Scientist: The target is the PH domain of insulin receptor substrate 2-A from Xenopus laevis, and the binder is an antibody Fv.

Target sequence: DVRKRGYLRKQKHGHKRYFVLRSQSHLGPARLEYYDNEKKFRSGQRSGCHPKRVIPLYLCFTVSRRADAKNKHLVALYTKDEYFAMAAENEQEQDGWYQALSELIN

Starting antibody: VH: QVQLVQSGAEVKKPGASVKVSCKAFGYTFTNYTMHWVRQAPGQGLEWVGWIYPKKGVTKYAQKFQGRVTMTRDTSISTAYMELSRLRSDDTAVYYCARGLGENDPLWMAVWGQGTMVTVSS VL: DIQMTQSPSSVSASVGDRVTIACRASQDINNLLNWYQQRPGKAPQLLIYAASFLASGVPSRFSGSGSGTDFTLTINSLQPEDFATYYCQQALNMIHTFGGGTKLEIK

Here is the predicted structure of the unmutated complex.
Amino acid sequence: DVRKRGYLRKQKHGHKRYFVLRSQSHLGPARLEYYDNEKKFRSGQRSGCHPKRVIPLYLCFTVSRRADAKNKHLVALYTKDEYFAMAAENEQEQDGWYQALSELIN
Amino acid sequence: QVQLVQSGAEVKKPGASVKVSCKAFGYTFTNYTMHWVRQAPGQGLEWVGWIYPKKGVTKYAQKFQGRVTMTRDTSISTAYMELSRLRSDDTAVYYCARGLGENDPLWMAVWGQGTMVTVSS
Amino acid sequence: DIQMTQSPSSVSASVGDRVTIACRASQDINNLLNWYQQRPGKAPQLLIYAASFLASGVPSRFSGSGSGTDFTLTINSLQPEDFATYYCQQALNMIHTFGGGTKLEIK
């Protein structure tokens, strides 16, 4: 059910994380999750390795492209209670994540 | 060309309700968050809440929770704020304000002209 | 709740002066801080967003800086039209809080 995956940096502290975007399936609702790294994501059989965080997309009412002084290519998710942003390295990567998230949120 | 036009001034008695409208022109109404901000005479700005018209999602300042309802009618590109159980300290100019960019609820870029609501016995 | 403290509450200055207005948040708000200008009798207007980005049409004599808890708005070479009240506003956690305002009077 993986729609998109790859490394991005969290805006808040700049930590590089392996993000995995999953579409809705029998395994769960459409969601964005991240792991410390790709190895944690790929862990062998279902060993109980959990994502570091899961953001259910049904909680997100919109997604936008953004920039700040440190990061020119942000993708931001918005729930009623939280603003969460991820930094891409370039516009192409930013656009790819924005499009994938928009398709599942809208 | 982007413009927000609000309904006219209201005079209300304590305990009543008021519903202020904000009609949007010149942009895709459903794609921008609409904020409501008030300003009592001689006082500063106070955020009341926001609505995202596409999905009807709202967030209210804690102070107004339980007394404010924000709605919209997407067919006429109009947002509404209703405030109930009015008291004299609700006397203020109420502004609507649209977000800076599509799908970006963090900013208040385009403001309506304001609606004076006076609550007096 | 996040409180926003502006200082000074008012300032008088001459045309051509440099004016600095401060805004302090009660907790770390990253760069989720905006500045608004409100001229007497008018609706507020967005001046600066995300701490340091000028809104469209805002003259370059305005600048914003800061992150975390301490932010400043600077007006270089003050002009007569800059007579207004200035408000900061934070947006952390989708909740918005305005500072108390700074009234700028031009001599």
């Amino acid at each position: 059910d993986v729609r998109k995956r790859g490394y991005l940096r969290k805006q808040k502290h700049g930590h590089k994380r392996y993000f995995v975007l999953r579409s809705q399936s029998h395994l769960g609702p459409a969601r964005l999750e991240y792991y410390d790294n790709e190895k944690k994501f790929r862990s062998g059989q279902r060993s109980g390795c959990h994502p570091k965080r899961v953001i259910p997309l049904y909680l997100c009412f919109t997604v936008s492209r953004r920039a700040d002084a440190k990061n020119k290519h942000l993708v931001a998710l918005y729930t009623k209670d939280e603003y969460f942003a991820m930094a891409a390295e370039n516009e192409q990567e930013q656009d790819g994540w924005y499009q994938a998230l928009s398709e599942l949120i809208n | 060309q982007v413009q927000l036009v609000q309904s006219g001034a209201e005079v209300k008695k304590p305990g009543a309700s008021v519903k202020v409208s904000c009609k949007a022109f010149g942009y895709t109404f459903t794609n921008y968050t609409m904020h409501w901000v008030r300003q009592a005479p001689g006082q500063g700005l106070e955020w009341v809440g926001w609505i995202y018209p596409k999905k009807g999602v709202t967030k209210y300042a804690q102070k107004f929770q339980g007394r404010v309802t924000m709605t919209r009618d997407t067919s006429i590109s109009t947002a509404y704020m209703e405030l109930s159980r009015l008291r004299s300290d609700d006397t203020a100019v109420y502004y609507c304000a649209r977000g800076l960019g599509e799908n970006d609820p963090l900013w208040m870029a385009v403001w309506g002209q304001g609606t004076m609501v006076t609550v007096s016995s | 709740d996040i409180q926003m403290t502006q200082s000074p509450s008012s300032v008088s200055a001459s045309v051509g002066d440099r004016v600095t207005i401060a805004c302090r948040a009660s907790q770390d708000i990253n760069n989720l801080l905006n500045w608004y200008q409100q001229r007497p009798g008018k609706a507020p207007q967005l001046l600066i967003y995300a701490a340091s980005f000028l809104a469209s049409g805002v003259p370059s004599r305005f600048s914003g800086s800061g992150s975390g808890t301490d932010f400043t708005l600077t007006i270089n070479s003050l002009q007569p039209e800059d007579f207004a009240t200035y408000y900061c506003q934070q947006a952390l956690n989708m909740i918005h809080t305005f500072g108390g305002g700074t009234k700028l009077e031009i001599k």

Where do they meet?

Colleague: Mainly on the target's strands, around Phe61, Thr62, Arg66, Tyr78 and Tyr83, and on loops carrying Asp68, Lys80 and Asp81. Numbering is sequential along each chain, not by an antibody scheme. All structures and outcomes here are model-based predictions, untested by experiment. Each mutant is built on and compared with the reference, the best design so far.

Scientist: What does heavy-chain D104S do?

Colleague: Asp104, in CDR-H3, forms a salt bridge with target Arg66 and a hydrogen bond with target Tyr78. The edit is predicted to weaken binding greatly. No reliable pose emerges, plausibly because serine lacks the charge and reach to hold both partners.

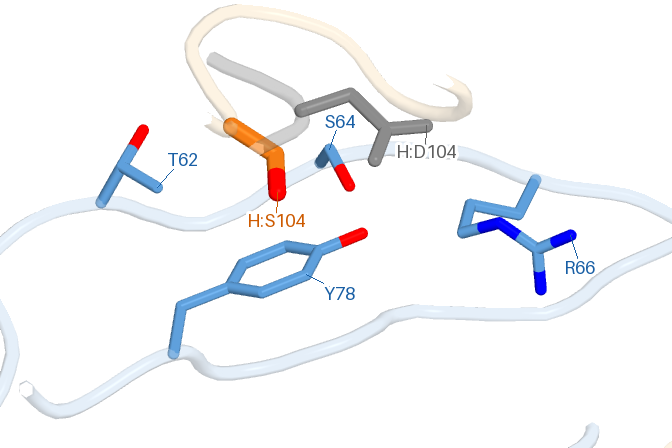
Heavy-chain D104S, with the old side chain gray, the new one orange, and target Thr62, Ser64, Arg66 and Tyr78 blue. Throughout, dashed lines are the polar contacts of just the one model drawn; the text goes by what most predictions agree on, which may be fewer bonds.

Scientist: And heavy-chain D104K?

Colleague: Lysine replaces that same partner of target Arg66 and Tyr78. The mutant underperforms badly in silico, and its placement is uncertain. A positive charge would probably repel the arginine.

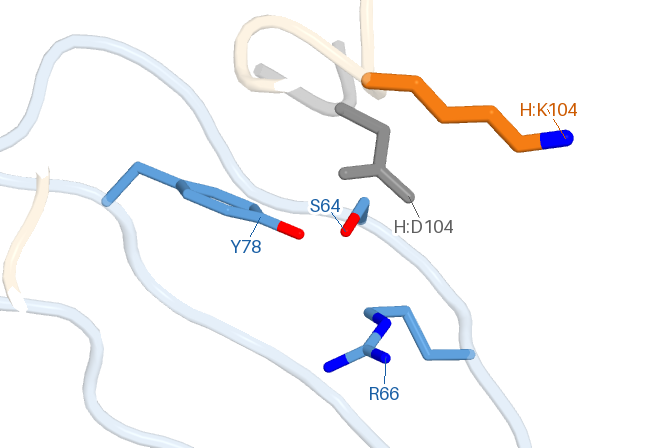
Heavy-chain D104K with target Ser64, Arg66 and Tyr78.

Scientist: What about light-chain M94A?

Colleague: Met94, in CDR-L3, nestles among target Phe61, Tyr78, Lys80, Asp81 and Glu82. Alanine is strongly disfavored by the calculation. The complex cannot be modelled with confidence, but a lone methyl group would presumably leave much of that space empty.

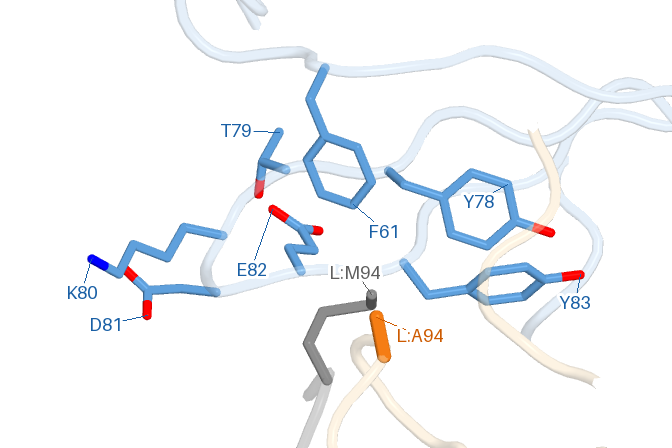
Light-chain M94A with target Phe61 and the stretch from Tyr78 to Tyr83.

Scientist: How does heavy-chain W107F fare?

Colleague: Trp107, in CDR-H3, lies against target Arg66. The edit is predicted to be tolerated, with no real gain, so the reference stays. Phenylalanine only grazes the arginine, which suggests that the larger ring's contact contributes little.

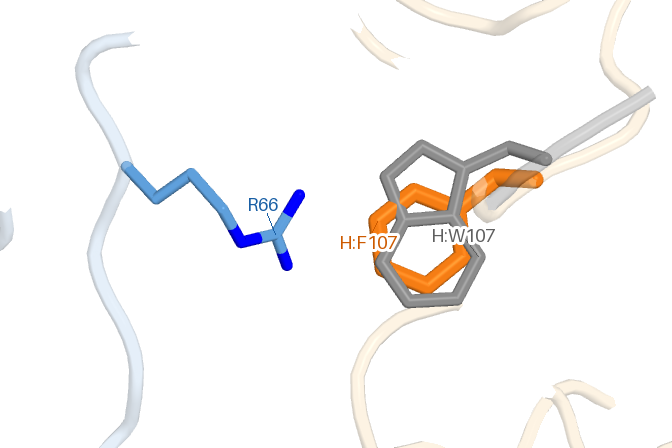
Heavy-chain W107F beside target Arg66.

Scientist: What happens with heavy-chain D104L?

Colleague: This swaps the aspartate bonded to target Arg66 and Tyr78 for a nonpolar residue of similar shape. It is predicted to be severely damaging, and yields no dependable structure. Taken with serine and lysine, it points to the carboxylate as what matters.

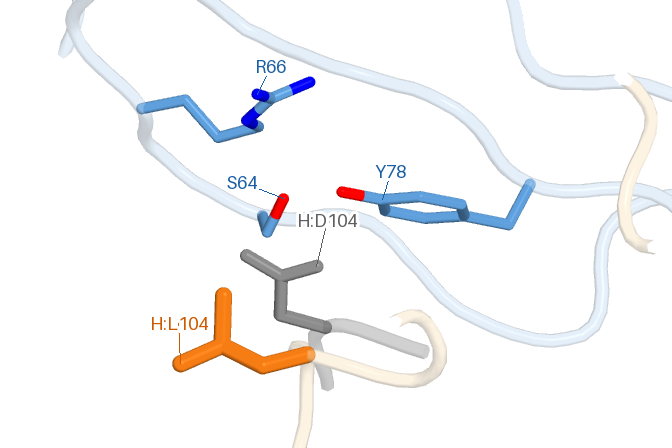
Heavy-chain D104L with target Ser64, Arg66 and Tyr78.

Scientist: And heavy-chain T33F?

Colleague: Thr33, in CDR-H1, just brushes target Phe61. Phenylalanine is predicted to diminish binding sharply. Its contacts are unresolved, though a bulky ring may not fit where several antibody side chains already surround Phe61.

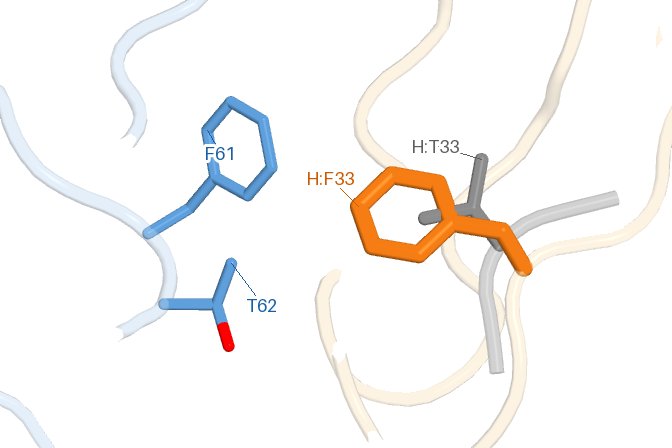
Heavy-chain T33F near target Phe61 and Thr62.

Scientist: What comes of heavy-chain Y52V?

Colleague: Tyr52, in CDR-H2, rests on target Phe61 and Thr62. This mutant underperforms by a wide margin in silico. There is no trustworthy pose, and valine is probably too short to cover the surface that the ring does.

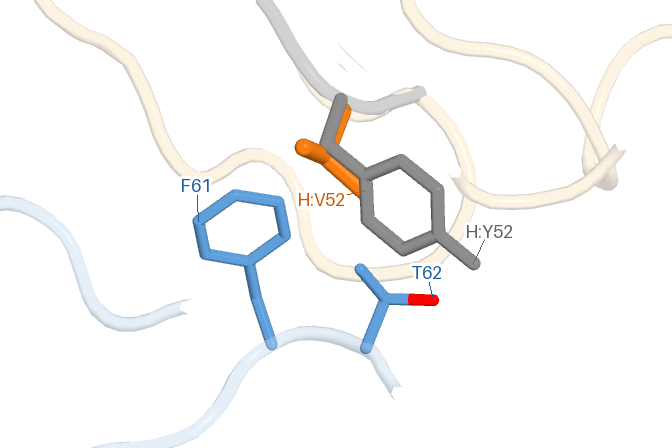
Heavy-chain Y52V with target Phe61 and Thr62.

Scientist: How about heavy-chain T58R?

Colleague: Thr58, in CDR-H2, hydrogen-bonds to target Lys80 through its own backbone. Arginine is predicted to leave binding about the same and is not carried forward. Only a glancing contact with Lys80 remains, so that bond seems dispensable.

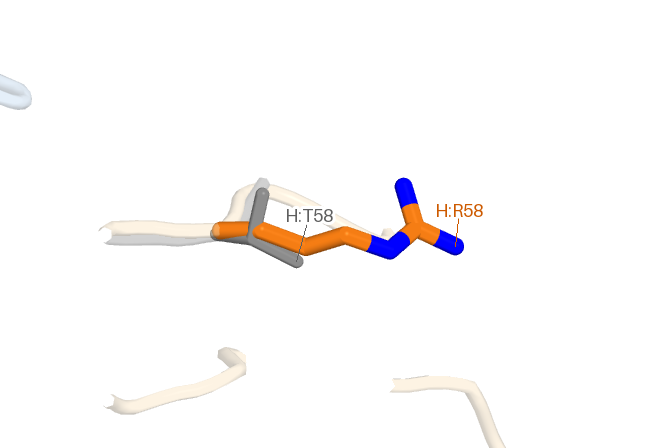
Heavy-chain T58R, with no target residue close enough to be drawn.

Scientist: What does heavy-chain E102Y do?

Colleague: Glu102, in CDR-H3, has only marginal contact with target Ser64. The calculation heavily disfavors tyrosine and gives no reliable complex. So faint a contact does not explain this; the loop's shape or charge may be involved.

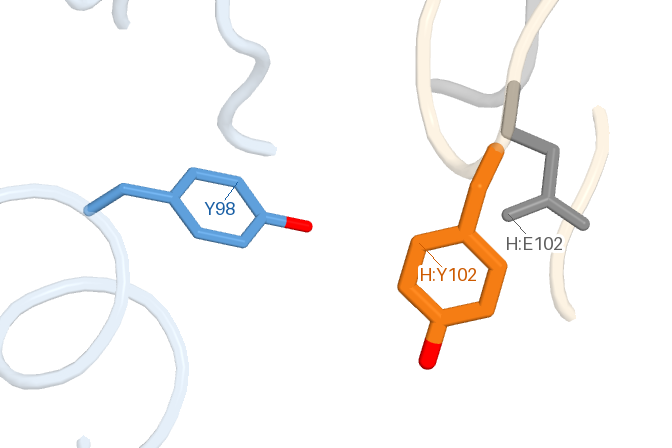
Heavy-chain E102Y with target Tyr98.

Scientist: And heavy-chain T58Q?

Colleague: This again replaces the threonine whose backbone bonds to target Lys80. Glutamine is predicted to be tolerated, leaving the reference unchanged. The backbone bond persists, although heavy-chain Lys59 loses its packing against Lys80. The side chain at position 58 appears to matter little.

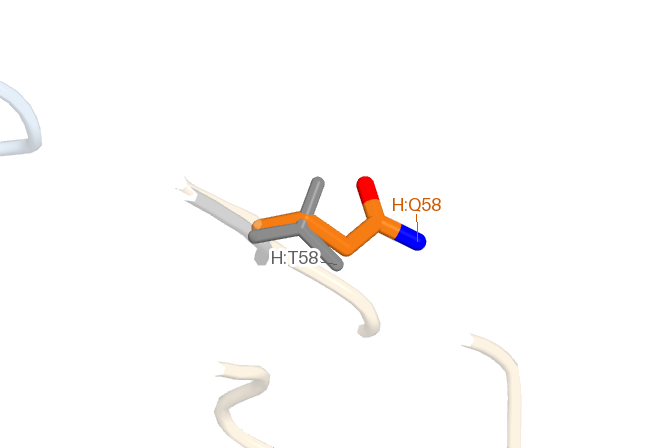
Heavy-chain T58Q, with no target residue within drawing range.

Scientist: What about heavy-chain Y52H?

Colleague: Histidine takes the place of the tyrosine covering target Phe61 and Thr62. It is predicted to weaken binding severely, and the pose is uncertain. Together with valine, this suggests that the spot needs a large aromatic face, which a smaller, more polar ring cannot supply.

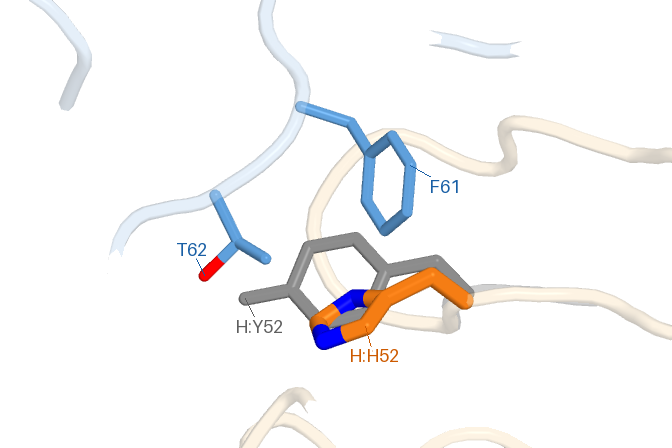
Heavy-chain Y52H with target Phe61 and Thr62.

Scientist: How does light-chain M94I fare?

Colleague: Here the methionine lying among target Phe61, Tyr78 and Lys80 through Glu82 becomes isoleucine. The edit is predicted to be highly damaging, with no settled binding geometry. Since alanine also fares poorly, hydrophobicity alone seems insufficient, and methionine's flexible, unbranched reach may be what fits.

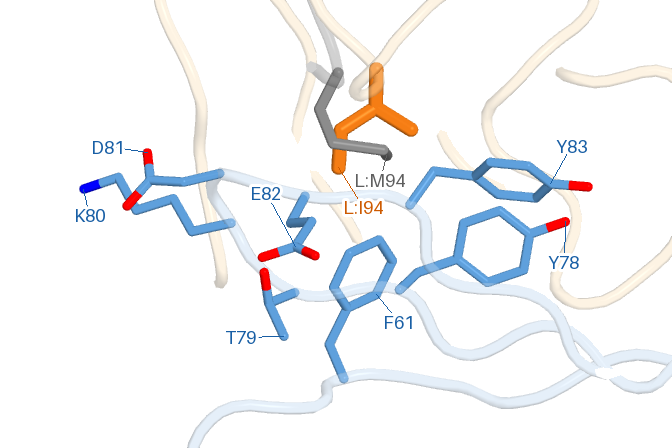
Light-chain M94I with target Phe61 and Tyr78 through Tyr83.

Scientist: What happens with light-chain F53L?

Colleague: Phe53, in CDR-L2, leans on target Ala67 and Asp68. Leucine is predicted to boost binding greatly, and this mutant becomes the reference. Leu53 keeps only the Asp68 contact. A smaller side chain may sit more comfortably against this loop, but the contacts do not account for so large a gain.

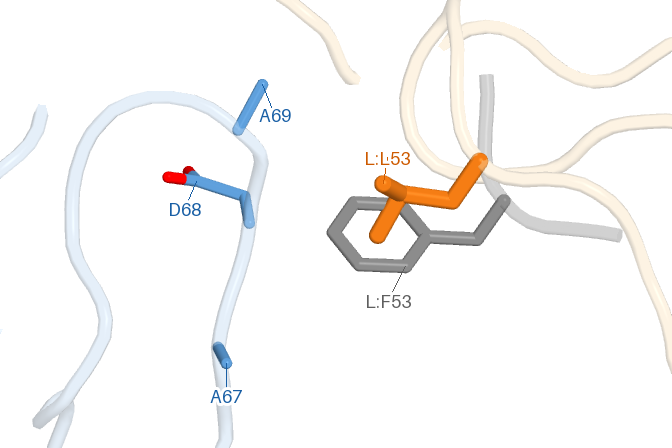
Light-chain F53L beside target Ala67, Asp68 and Ala69.

Scientist: And heavy-chain K59D?

Colleague: Lys59, in CDR-H2, hydrogen-bonds to the backbone of target Lys80 and forms a salt bridge with target Asp81. The mutant greatly underperforms the new reference in silico. Aspartate makes neither bond and merely skims Lys80, while light-chain Met94 loses contact with target Asp81 and Glu82. Repulsion from that acidic stretch is a likely cause.

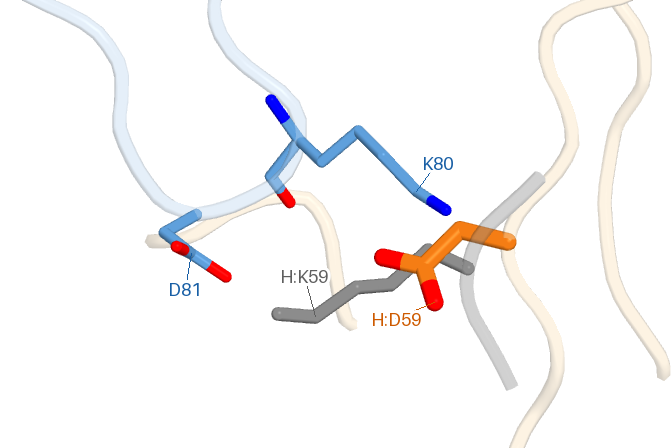
Heavy-chain K59D with target Lys80 and Asp81.

Scientist: What does heavy-chain W50S do?

Colleague: In the reference, Trp50 of CDR-H2 presses against target Phe61 and Lys80. Serine is strongly disfavored by the calculation. It makes no lasting target contact, and the interface shifts. Heavy-chain Tyr52, Lys55 and Thr58 lose contacts with target Thr62, Phe61 and Lys80, respectively. Heavy-chain Asn103 gains hydrogen bonds to target Thr62 and Tyr98, and heavy-chain Pro105 meets Thr62, apparently without compensating. The indole probably anchors this side of the site.

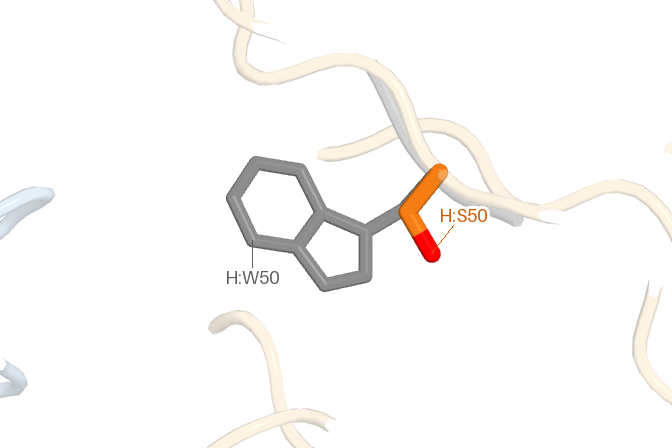
Heavy-chain W50S, with the old binder laid onto the new pose and no target residue near enough to draw.

Scientist: How about light-chain H96F?

Colleague: His96, in CDR-L3, has no persistent contact with the target. The edit is predicted to be advantageous and joins light-chain F53L in the reference. Phenylalanine has no persistent contact either, and light-chain Met94 loses its packing with target Tyr78, so contacts do not explain the gain. Better packing within the antibody is one possibility.

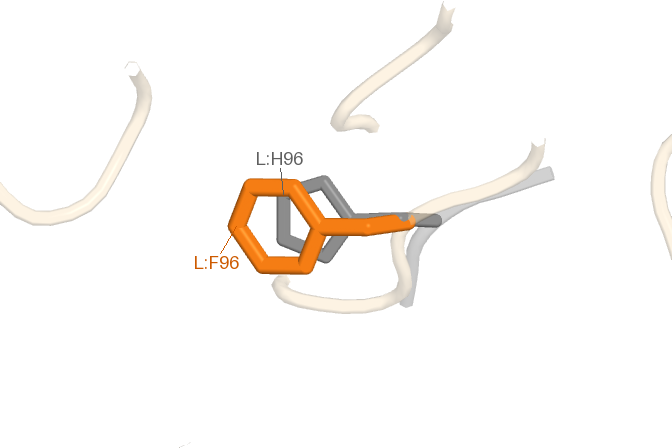
Light-chain H96F, with no target residue close enough to show.

Scientist: What comes of heavy-chain L106P?

Colleague: Leu106, in CDR-H3, sits against target Tyr78 and Tyr83. Proline is predicted to diminish binding, so leucine stays. Pro106 contacts target Arg66 instead, and heavy-chain Asn103 and Asp104 lose their hydrogen bonds to target Thr62 and Tyr78. Heavy-chain Thr33, Leu100 and Glu102 gain contacts with target Phe61, Tyr78 and Arg65, respectively. Proline's constrained backbone probably bends the loop into a less suitable arrangement.

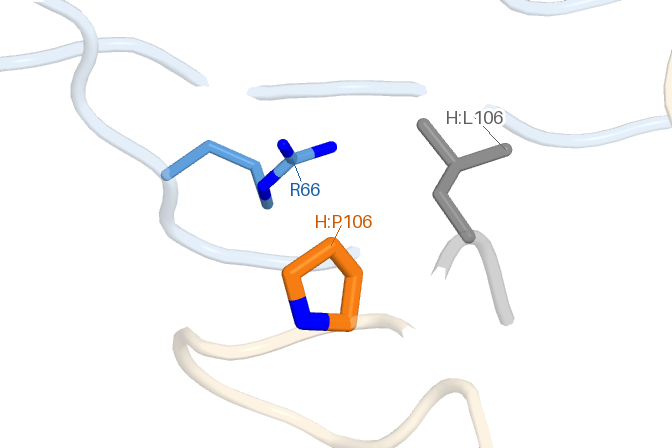
Heavy-chain L106P near target Arg66, with the old binder laid onto the new pose.

Scientist: And heavy-chain W107E?

Colleague: Glutamate replaces the tryptophan lying against target Arg66. It is predicted to strengthen binding and is carried forward. Glu107 forms a salt bridge with that arginine, as heavy-chain Asp104 does. Given that phenylalanine makes little difference, charge pairing seems more useful here than aromatic contact.

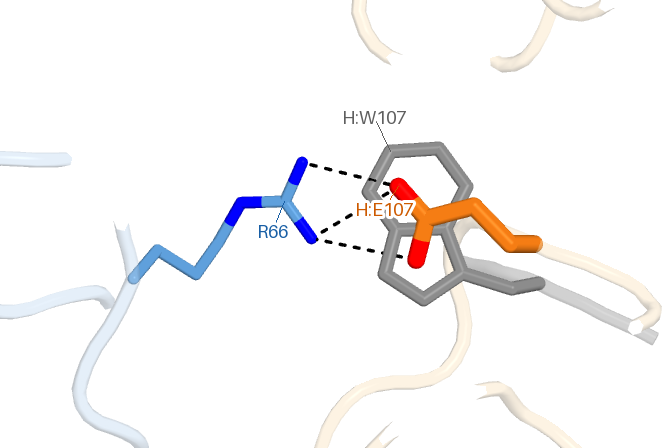
Heavy-chain W107E beside target Arg66.

Scientist: Which design ranks highest overall?

Colleague: The one combining light-chain F53L and H96F with heavy-chain W107E. It far outperforms the starting antibody in silico, and its interface is modelled with confidence.

Its sequence: VH: QVQLVQSGAEVKKPGASVKVSCKAFGYTFTNYTMHWVRQAPGQGLEWVGWIYPKKGVTKYAQKFQGRVTMTRDTSISTAYMELSRLRSDDTAVYYCARGLGENDPLEMAVWGQGTMVTVSS VL: DIQMTQSPSSVSASVGDRVTIACRASQDINNLLNWYQQRPGKAPQLLIYAASLLASGVPSRFSGSGSGTDFTLTINSLQPEDFATYYCQQALNMIFTFGGGTKLEIK

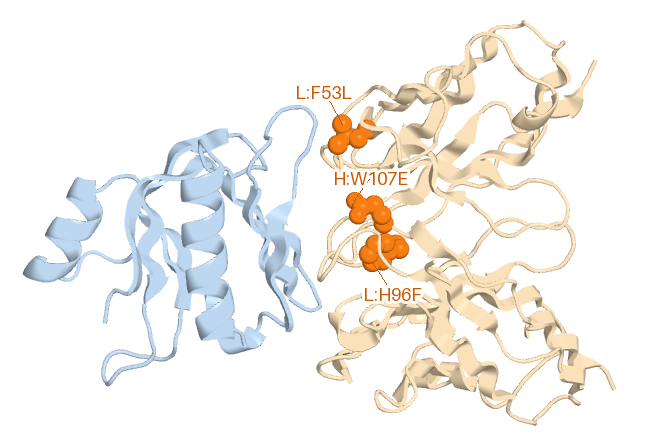
The whole final complex, with the target pale blue, the binder pale orange, and side chains that differ from the start as orange spheres.

Scientist: What does this target want from a binder?

Colleague: The predictions favor nonpolar cover for target Phe61, supplied by large aromatics at heavy-chain 50 and 52 and a flexible methionine at light-chain 94. They also favor leucine at heavy-chain 106, against target Tyr78 and Tyr83. Around this core they prefer complementary charges: heavy-chain Asp104 and Glu107 for target Arg66, and heavy-chain Lys59 for target Asp81. Leucine is preferred to phenylalanine at light-chain 53, and phenylalanine to histidine at light-chain 96, for less clear reasons. Heavy-chain 58 tolerates arginine or glutamine.

The predictions argue against shrinking the side chains around target Phe61, branching at light-chain 94, removing the carboxylate at heavy-chain 104, or reversing the charge at heavy-chain 59. They also disfavor proline at heavy-chain 106 and bulky rings at heavy-chain 33 and 102, two positions where faint target contact does not imply freedom to change.